Binding this site on a bacterial SnoaL-like domain-containing protein is a problem in mixed chemistry. Aliphatic and aromatic side chains lie among histidines and charged groups, so a binder must cover nonpolar surface while leaving polar atoms with partners or access to water.

Target sequence: MYTPDEVRSLVTRYIDMMCNNDIDGIMELYAEGAVSEDPVGGPAHEGKDAIRAFYAAVTPALHVELKGPVCVAANSCAFLLLARHNFEDHSSYLDATDVFTFNDEGKITHMQAFWNMADVREQP

Starting minibinder, 68 residues: SFYIELTREEAEELLGLDPVEFLYEEEVDPNLRVYYFRKGDYYIPEVVRIDDDGDIEPVLYMVFRIRR

Computed backbone of the complex, before any changes:
């Protein structure tokens, strides 16, 4: 079981691994049988193989920044991030809130990302 | 823009229409590979699993919309 400060450190590592395309490192944070919803309401990815495929698709295209405190309660945390997609001379930006739920070993059992396509911002 | 995950049917329809441009590929591990396509204003990662016999199974399609 992680302390709140250990959870905050985990989130910092997650953000760094997203930015460095460290899919192996990201997957070590997840429990066997974990479920990921990104966004909530979209397809759920069940188990580490499905979650790994999701990160393989998105991490090369995204840069992610933590935008405030990591809020920790019970076996969970929530944090705000800015996701940026750059392709050629085009940029898109999105604010999302992610929630991780942990088991007793400190592995993520459920990840929920809250965002909507209507809130994506574009820049030339 | 940002991403939308496609169903298999949506992806087959989108990738089956001309023109689709292959951009590049990246090996994630020996059994997982991503093919990157462009179709008009869309940038499309296709994640495939490759078994030990070399057979390819698409497992996830993502679409990022690009404005020009």
């Amino acid at each position: 079981m992680y302390t709140p400060d250990e959870v905050r450190s985990l989130v910092t590592r997650y953000i760094d691994m997203m930015c460095n395309n460290d899919i192996d490192g990201i997957m070590e944070l997840y429990a066997e049988g974990a479920v990921s919803e990104d966004p909530v309401g979209g397809p759920a990815h069940e188990g580490k193989d499905a979650i790994r495929a999701f990160y393989a698709a998105v991490t090369p295209a995204l840069h992610v920044e933590l935008k405030g405190p990591v809020c920790v309660a019970a076996n969970s945390c929530a944090f705000l991030l800015l996701a940026r997609h750059n392709f050629e001379d085009h940029s898109s930006y999105l604010d999302a809130t992610d929630v991780f739920t942990f088991n007793d070993e400190g592995k993520i059992t459920h990840m929920q990302a809250f965002w909507n396509m209507a809130d994506v911002r574009e820049q030339p | 823009s940002f991403y939308i995950e496609l169903t298999r049917e949506e992806a087959e329809e989108l990738l089956g229409l001309d023109p689709v441009e292959f951009l590049y590929e990246e090996e994630v591990d020996p059994n997982l590979r991503v093919y990157y396509f462009r179709k008009g204003d869309y940038y499309i990662p296709e994640v495939v699993r490759i078994d030990d016999d070399g057979d390819i199974e698409p497992v996830l399609y993502m679409v990022f919309r690009i404005r020009r």

All structures and binding outcomes here are computational estimates, and none has been measured. Each round changes the baseline, the best design so far. Changes always refer to binder residues, and the residues they touch belong to the target.

## Round 1

Problem: A11G alters a helix position with no steady target contact. R67P replaces a loop arginine that touches target E122 and makes a backbone hydrogen bond to H90. How does the pair fare?

Solution: It ranks higher and becomes the baseline. P67 lies against target H85, F87, H90 and S91, while binder R68 takes over the hydrogen bond. Proline may hold the tail in a useful shape, though its effect is not separated from A11G.

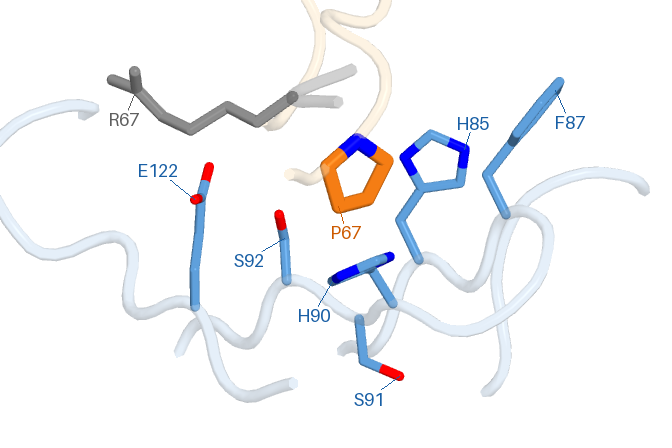
R67P, with the old side chain gray, the new one orange, and target residues including H85, F87 and H90 blue. Here and below, any dashes link polar atoms that lie close in one sampled model; only those that persist from model to model count as bonds in the text.

## Round 2

Problem: F64Y adds a hydroxyl to a strand residue touching target V58, A61 and H85. P67F replaces the new proline. What follows?

Solution: The variant ranks lower. Y64 hydrogen-bonds to the backbone of target A57 but leaves V58 and A61, and F67 touches only H90 and E122. The added hydrogen bonding probably fails to repay the lost packing.

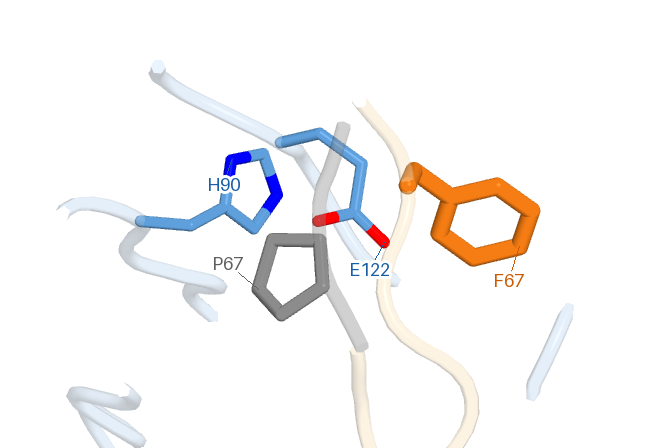
P67F near target H90 and E122, with the old binder laid onto the new pose.

## Round 3

Problem: E26P and L60V both alter strands. E26 grazes target N21 and P60, while L60 rests on A53 and F54. Where does this design rank?

Solution: Far lower, with no reliable placement on the target. Proline removes a backbone hydrogen-bond donor and valine shortens a nonpolar side chain, so either could be responsible.

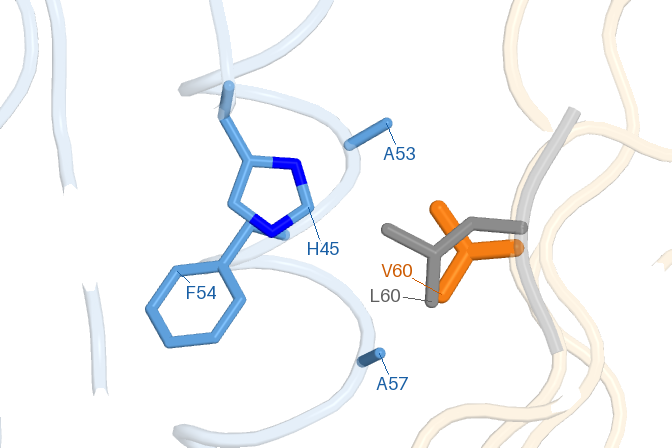
L60V beside target H45, A53, F54 and A57.

## Round 4

Problem: Consider F2V, E5Q, R49Y and M62R. Loop residue F2 sits among target residues including A83, L94 and W115. On the strands, E5 hydrogen-bonds to target H45, R49 grazes D49, and M62 covers F54, A57 and V58. What happens?

Solution: The design ranks far lower, and its pose is uncertain. Plausible causes include losing the large ring at position 2 and placing a charge against a nonpolar patch.

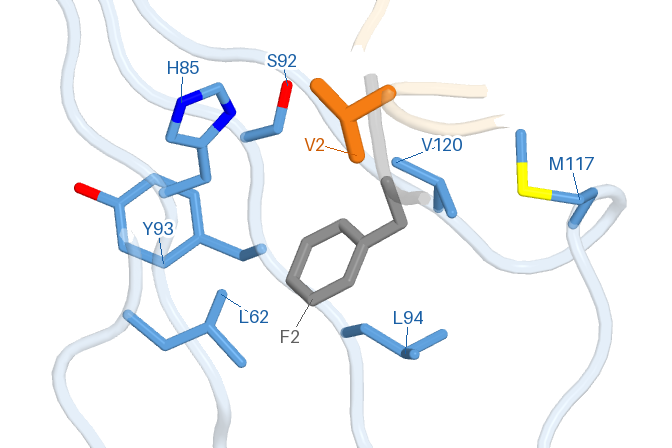
F2V laid onto the earlier pose, near target L62, Y93, L94 and V120.

## Round 5

Problem: F2D and P67Y change the same two loop positions. They come with strand changes V34W, where valine touches target A56, and R38W, where arginine skims F87 and E88. What is the result?

Solution: It ranks far lower, without a dependable pose. Aspartate would be costly to bury in place of phenylalanine, and the added rings may crowd the interface.

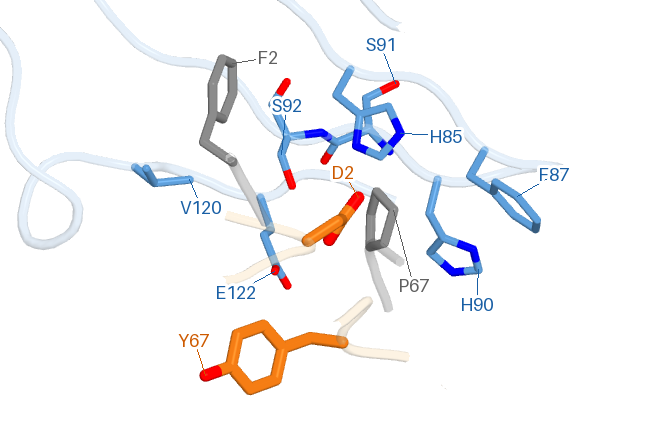
F2D and P67Y laid onto the earlier pose, near target H85, F87, H90 and V120.

## Round 6

Problem: F2I puts a branched aliphatic group where the ring meets target L94 and its neighbors. L60H replaces the leucine on target A53 and F54. How do they compare with the baseline?

Solution: Together they rank far lower. H60 keeps both partners, but I2 reaches only target V120. Lost packing at position 2 is a likely cause, and histidine's polarity may add to it.

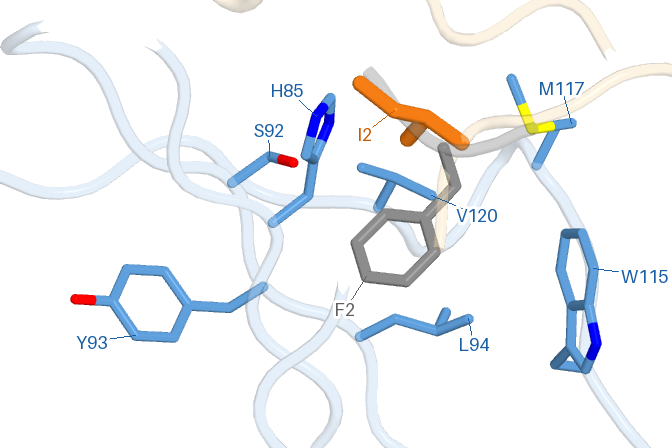
F2I with target Y93, L94, W115 and V120.

## Round 7

Problem: The changes are R38K, F64L, R65M and I66P. R38 skims target E88, F64 covers V58, A61 and H85, strand residue R65 pairs with E122, and loop residue I66 touches F87. Which way does the ranking move?

Solution: This design ranks lower. L64 retains only target H85, M65 trades the salt bridge for contact with H90, and P66 has no steady partner. Binder P67 also loses most of its packing, suggesting a displaced tail.

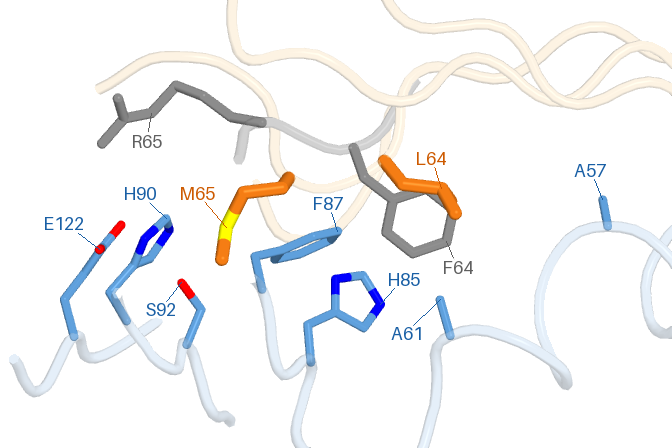
F64L and R65M near target A61, H85, H90 and E122.

## Round 8

Problem: M62Y replaces the methionine on target F54, A57 and V58. R68L changes the terminal residue, whose backbone bonds to H90. What do you expect?

Solution: The pair ranks far lower. Y62 loses target V58, binder L60 loses F54, and L68 only brushes H90. Tyrosine may be too bulky against this helix, although the tail also loses polar contacts.

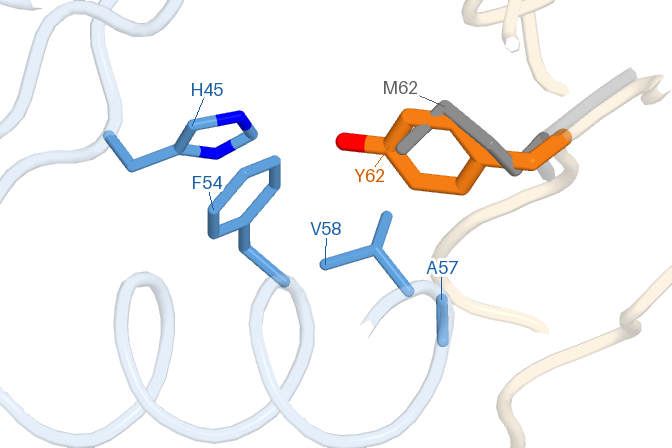
M62Y beside target F54, A57 and V58.

## Round 9

Problem: F2M puts a flexible chain where the ring contacts target A83, L94 and W115, among others. Y36F removes a hydroxyl from a strand residue grazing A56 and P60. How does this fare?

Solution: It ranks higher, and both changes carry forward. M2 touches target A83, H85, S92, Y93 and L94, while F36 settles on P60. Unbranched methionine may fit where isoleucine does not, but either change could supply the gain.

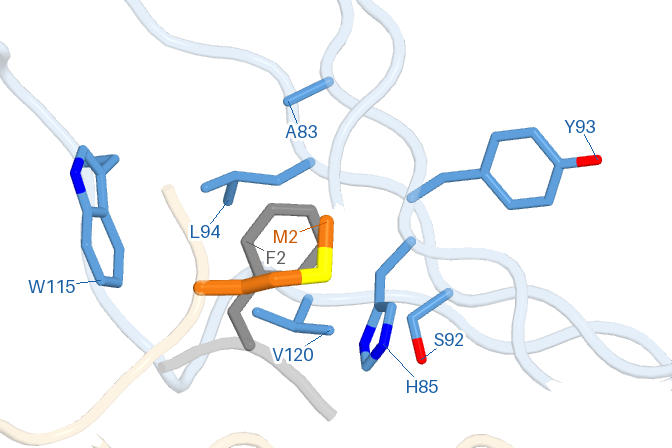
F2M among target A83, H85, S92, Y93 and L94.

## Round 10

Problem: S1F enlarges a terminal residue that has no steady contact. M62L replaces the methionine now on target F54 and A57. What is the effect?

Solution: The variant ranks higher and is the new baseline. F1 reaches target D38, L62, L81, A83, A96 and D98, while binder L62 keeps A57. Newly buried surface around F1 is the likeliest explanation, though the change is not tested alone.

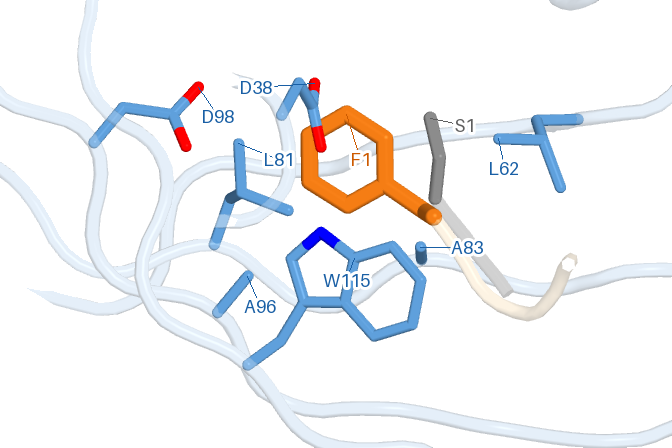
S1F among target D38, L62, L81, A83, A96 and D98.

## Round 11

Problem: P45A replaces a strand proline on target A57, and P67L replaces the loop proline on H85, F87 and H90 through S92. Where does the pair rank?

Solution: Lower than the baseline. A45 still touches target A57, but L67 moves to V120, R121 and E122. That shift fits the idea that proline positions the tail.

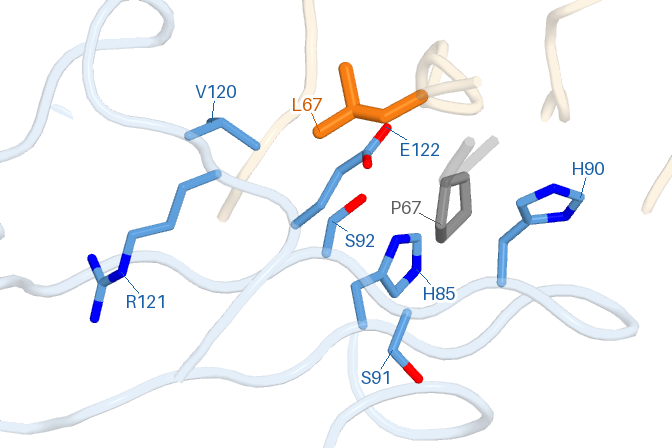
P67L with target H85, H90, V120, R121 and E122.

## Round 12

Problem: Take E5D, E26R, R65N and I66L. E5 contacts target P43 and H45, E26 grazes N21 and P60, R65 now skims H85, and I66 touches F87. What follows?

Solution: The design ranks far lower. D5 and L66 keep their partners, and R26 adds hydrogen bonds to target T59 and the N21 backbone. Elsewhere, binder Y3 loses a hydrogen bond to D38, but the contacts do not clearly explain so large a drop.

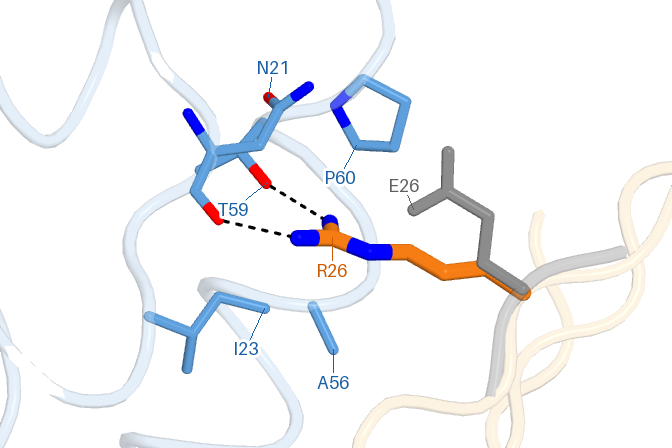
E26R near target N21, I23, T59 and P60.

## Round 13

Problem: D29W replaces a strand aspartate paired with target R52, and P45L replaces the proline on A57. How do these larger side chains fare?

Solution: They rank far lower, leaving no trustworthy pose. Removing the salt bridge or crowding the target helix could each account for this.

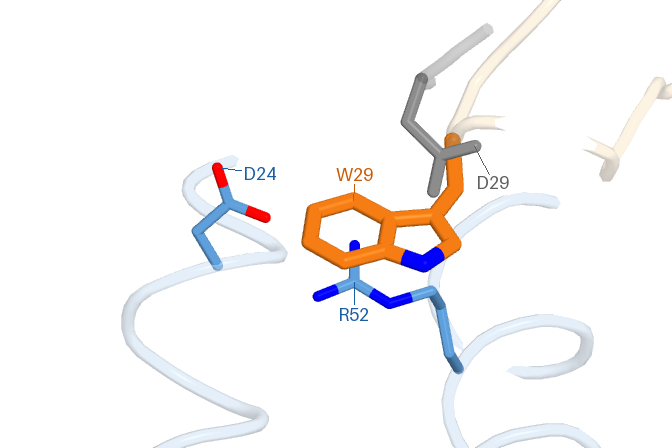
D29W beside target D24 and R52.

## Round 14

Problem: M2S, R38W, Y43E and F64Y arrive together. M2 lies along target S92 through L94, R38 now forms a salt bridge with E88, and strand residues Y43 and F64 both touch A61 and H85. What happens?

Solution: The combination ranks far lower. S2 touches only target M117, W38 and E43 make little contact, and binder F1 loses L81, A83 and A96. Y64 again bonds to the A57 backbone, apparently too little to offset the lost packing.

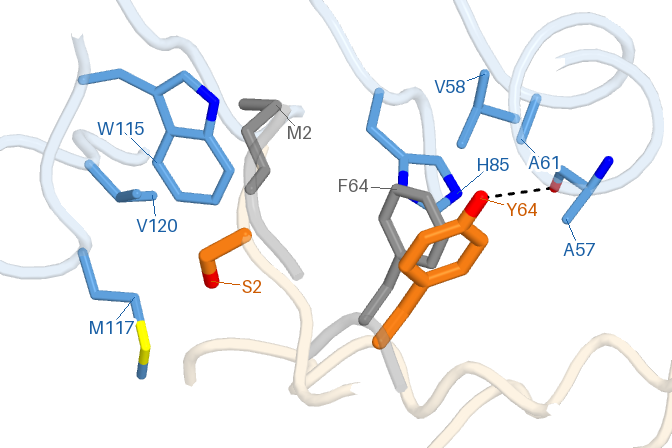
M2S and F64Y with target A57, V58, H85 and M117.

## Round 15

Problem: Consider M2W, F36L, R38N and L62R. The old residues' target partners include L94, P60, E88 and A57, respectively. What is your prediction?

Solution: This variant ranks far lower and cannot be placed with confidence. As in round 4, arginine at binder position 62 may be poorly suited to a nonpolar patch, but the other changes prevent firm attribution.

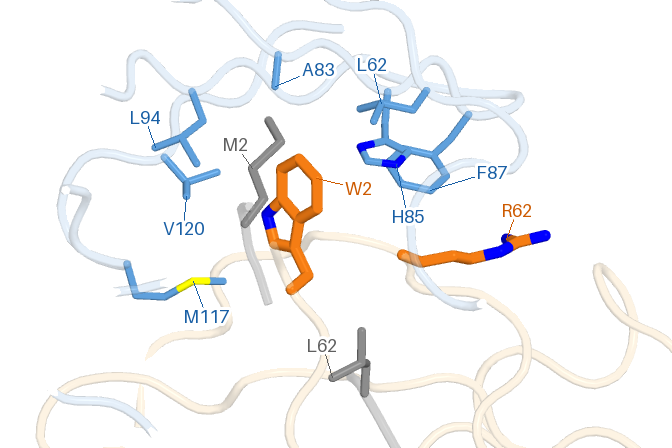
Binder M2W and L62R laid onto the earlier pose, near target A83, H85 and L94.

## Round 16

Problem: I66L alters the residue on target F87, and P67R restores the original arginine where proline meets H85, F87 and H90 through S92. How does the design rank?

Solution: It ranks lower. L66 keeps target F87, whereas R67 only brushes H90 and E122, pointing to the lost proline packing as the probable cost.

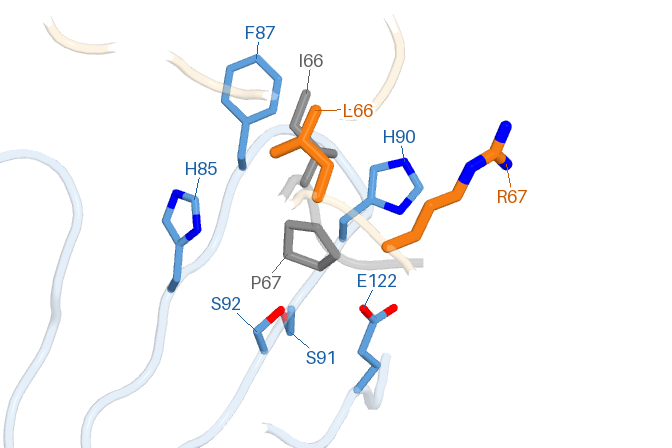
P67R and I66L near target H85, F87, H90 and E122.

## Round 17

Problem: The changes are Y3F, E5K, E26F and P67A. Loop residue Y3 hydrogen-bonds to target D38 and touches F54, V58 and W115. E5 meets P43 and H45, E26 grazes N21, and P67 rests against H85 and H90. What results?

Solution: The design ranks far lower. F3 gives up the hydrogen bonds, K5 adds bonds to the target backbone, and F26 reaches I23. A67 scarcely contacts the target, which may contribute, as may the charge reversal at position 5.

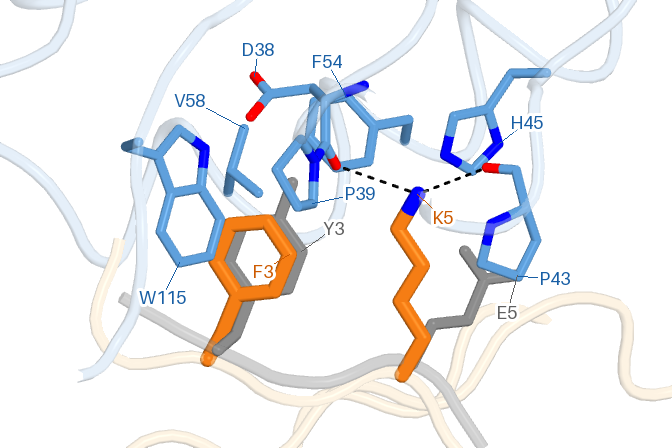
Y3F and E5K with target D38, P43, H45, F54 and W115.

## Round 18

Problem: Y3F now comes with strand changes F22L, L32M and R65P. Y3 bonds to target D38, F22 has no steady partner, L32 touches R52, and R65 skims H85. How does this set fare?

Solution: It ranks higher, and all four changes are kept. F3 contacts target P39, F54, V58 and W115, M32 adds A53, and P65 meets M117. Binder F1 also gains L94 and A113. Broader nonpolar packing may explain the gain, and the contrast with round 17 suggests that Y3F alone decides neither outcome.

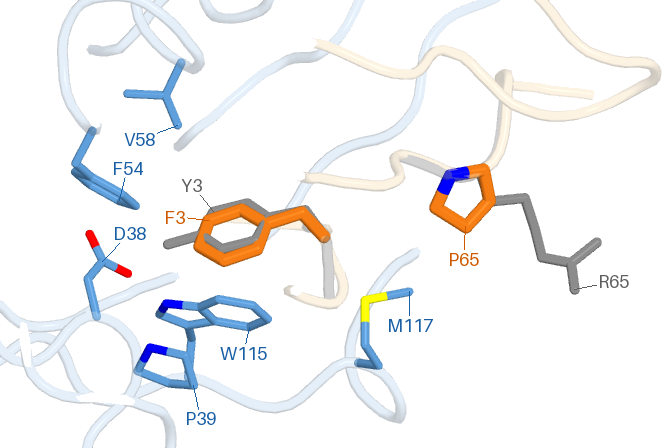
Y3F and R65P with target P39, F54, V58, W115 and M117.

## Round 19

Problem: M32W enlarges the residue on target R52 and A53. R38K replaces the arginine touching F87 and paired with E88. Where does the pair rank?

Solution: It ranks far lower. W32 exchanges target R52 for D49, K38 loses the salt bridge, and binder F3 loses V58. Tryptophan may shift the sheet, and lysine may lack arginine's reach.

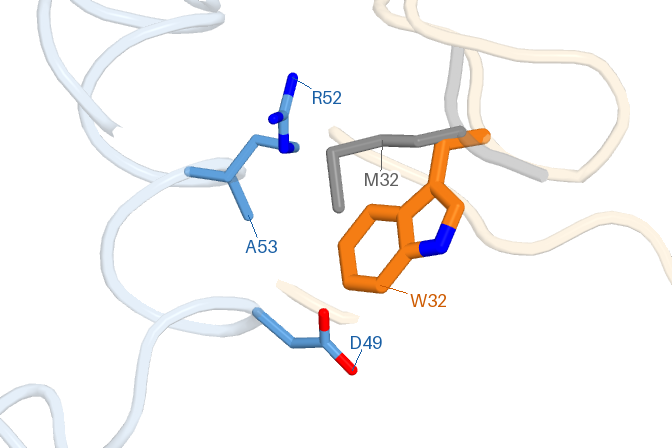
M32W beside target D49, R52 and A53.

## The final design

The best design comes from round 18 and ranks far higher than the start. It carries S1F, F2M, Y3F, A11G, F22L, L32M, Y36F, M62L, R65P and R67P.

Final sequence: FMFIELTREEGEELLGLDPVELLYEEEVDPNMRVYFFRKGDYYIPEVVRIDDDGDIEPVLYLVFPIPR

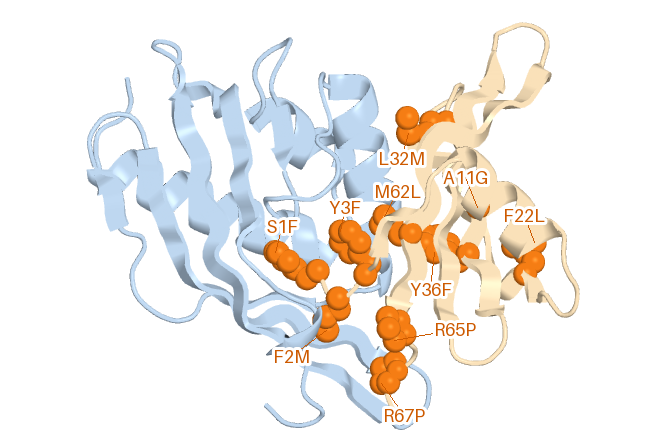
The final complex, with the target pale blue, the binder pale orange, and side chains that differ from the start as orange spheres.

## What this target wants

Because changes always come in groups, preferences at single positions are inferences. The predictions favor a hydrophobic binder N-terminus: phenylalanine at 1 against target L81, A83 and A96, flexible methionine at 2 along S92 through L94, and an aromatic ring at 3 against F54, V58 and W115.

Across the binder's sheet, they favor medium-sized nonpolar residues at 32, 60 and 62 against the target helix spanning R52 to A57, with aromatic rings at 36, 43 and 64 over P60, A61 and H85. Proline at 67 suits the surface around target F87 and H90, and every variant replacing it ranks lower. Binder E5, D29 and R38 supply polar partners for target H45, R52 and E88.

The predictions disfavor small, polar or beta-branched residues at binder position 2, arginine or tyrosine at 62, tryptophan along the contacting strands, and new hydrogen bonds that come at the expense of nonpolar packing.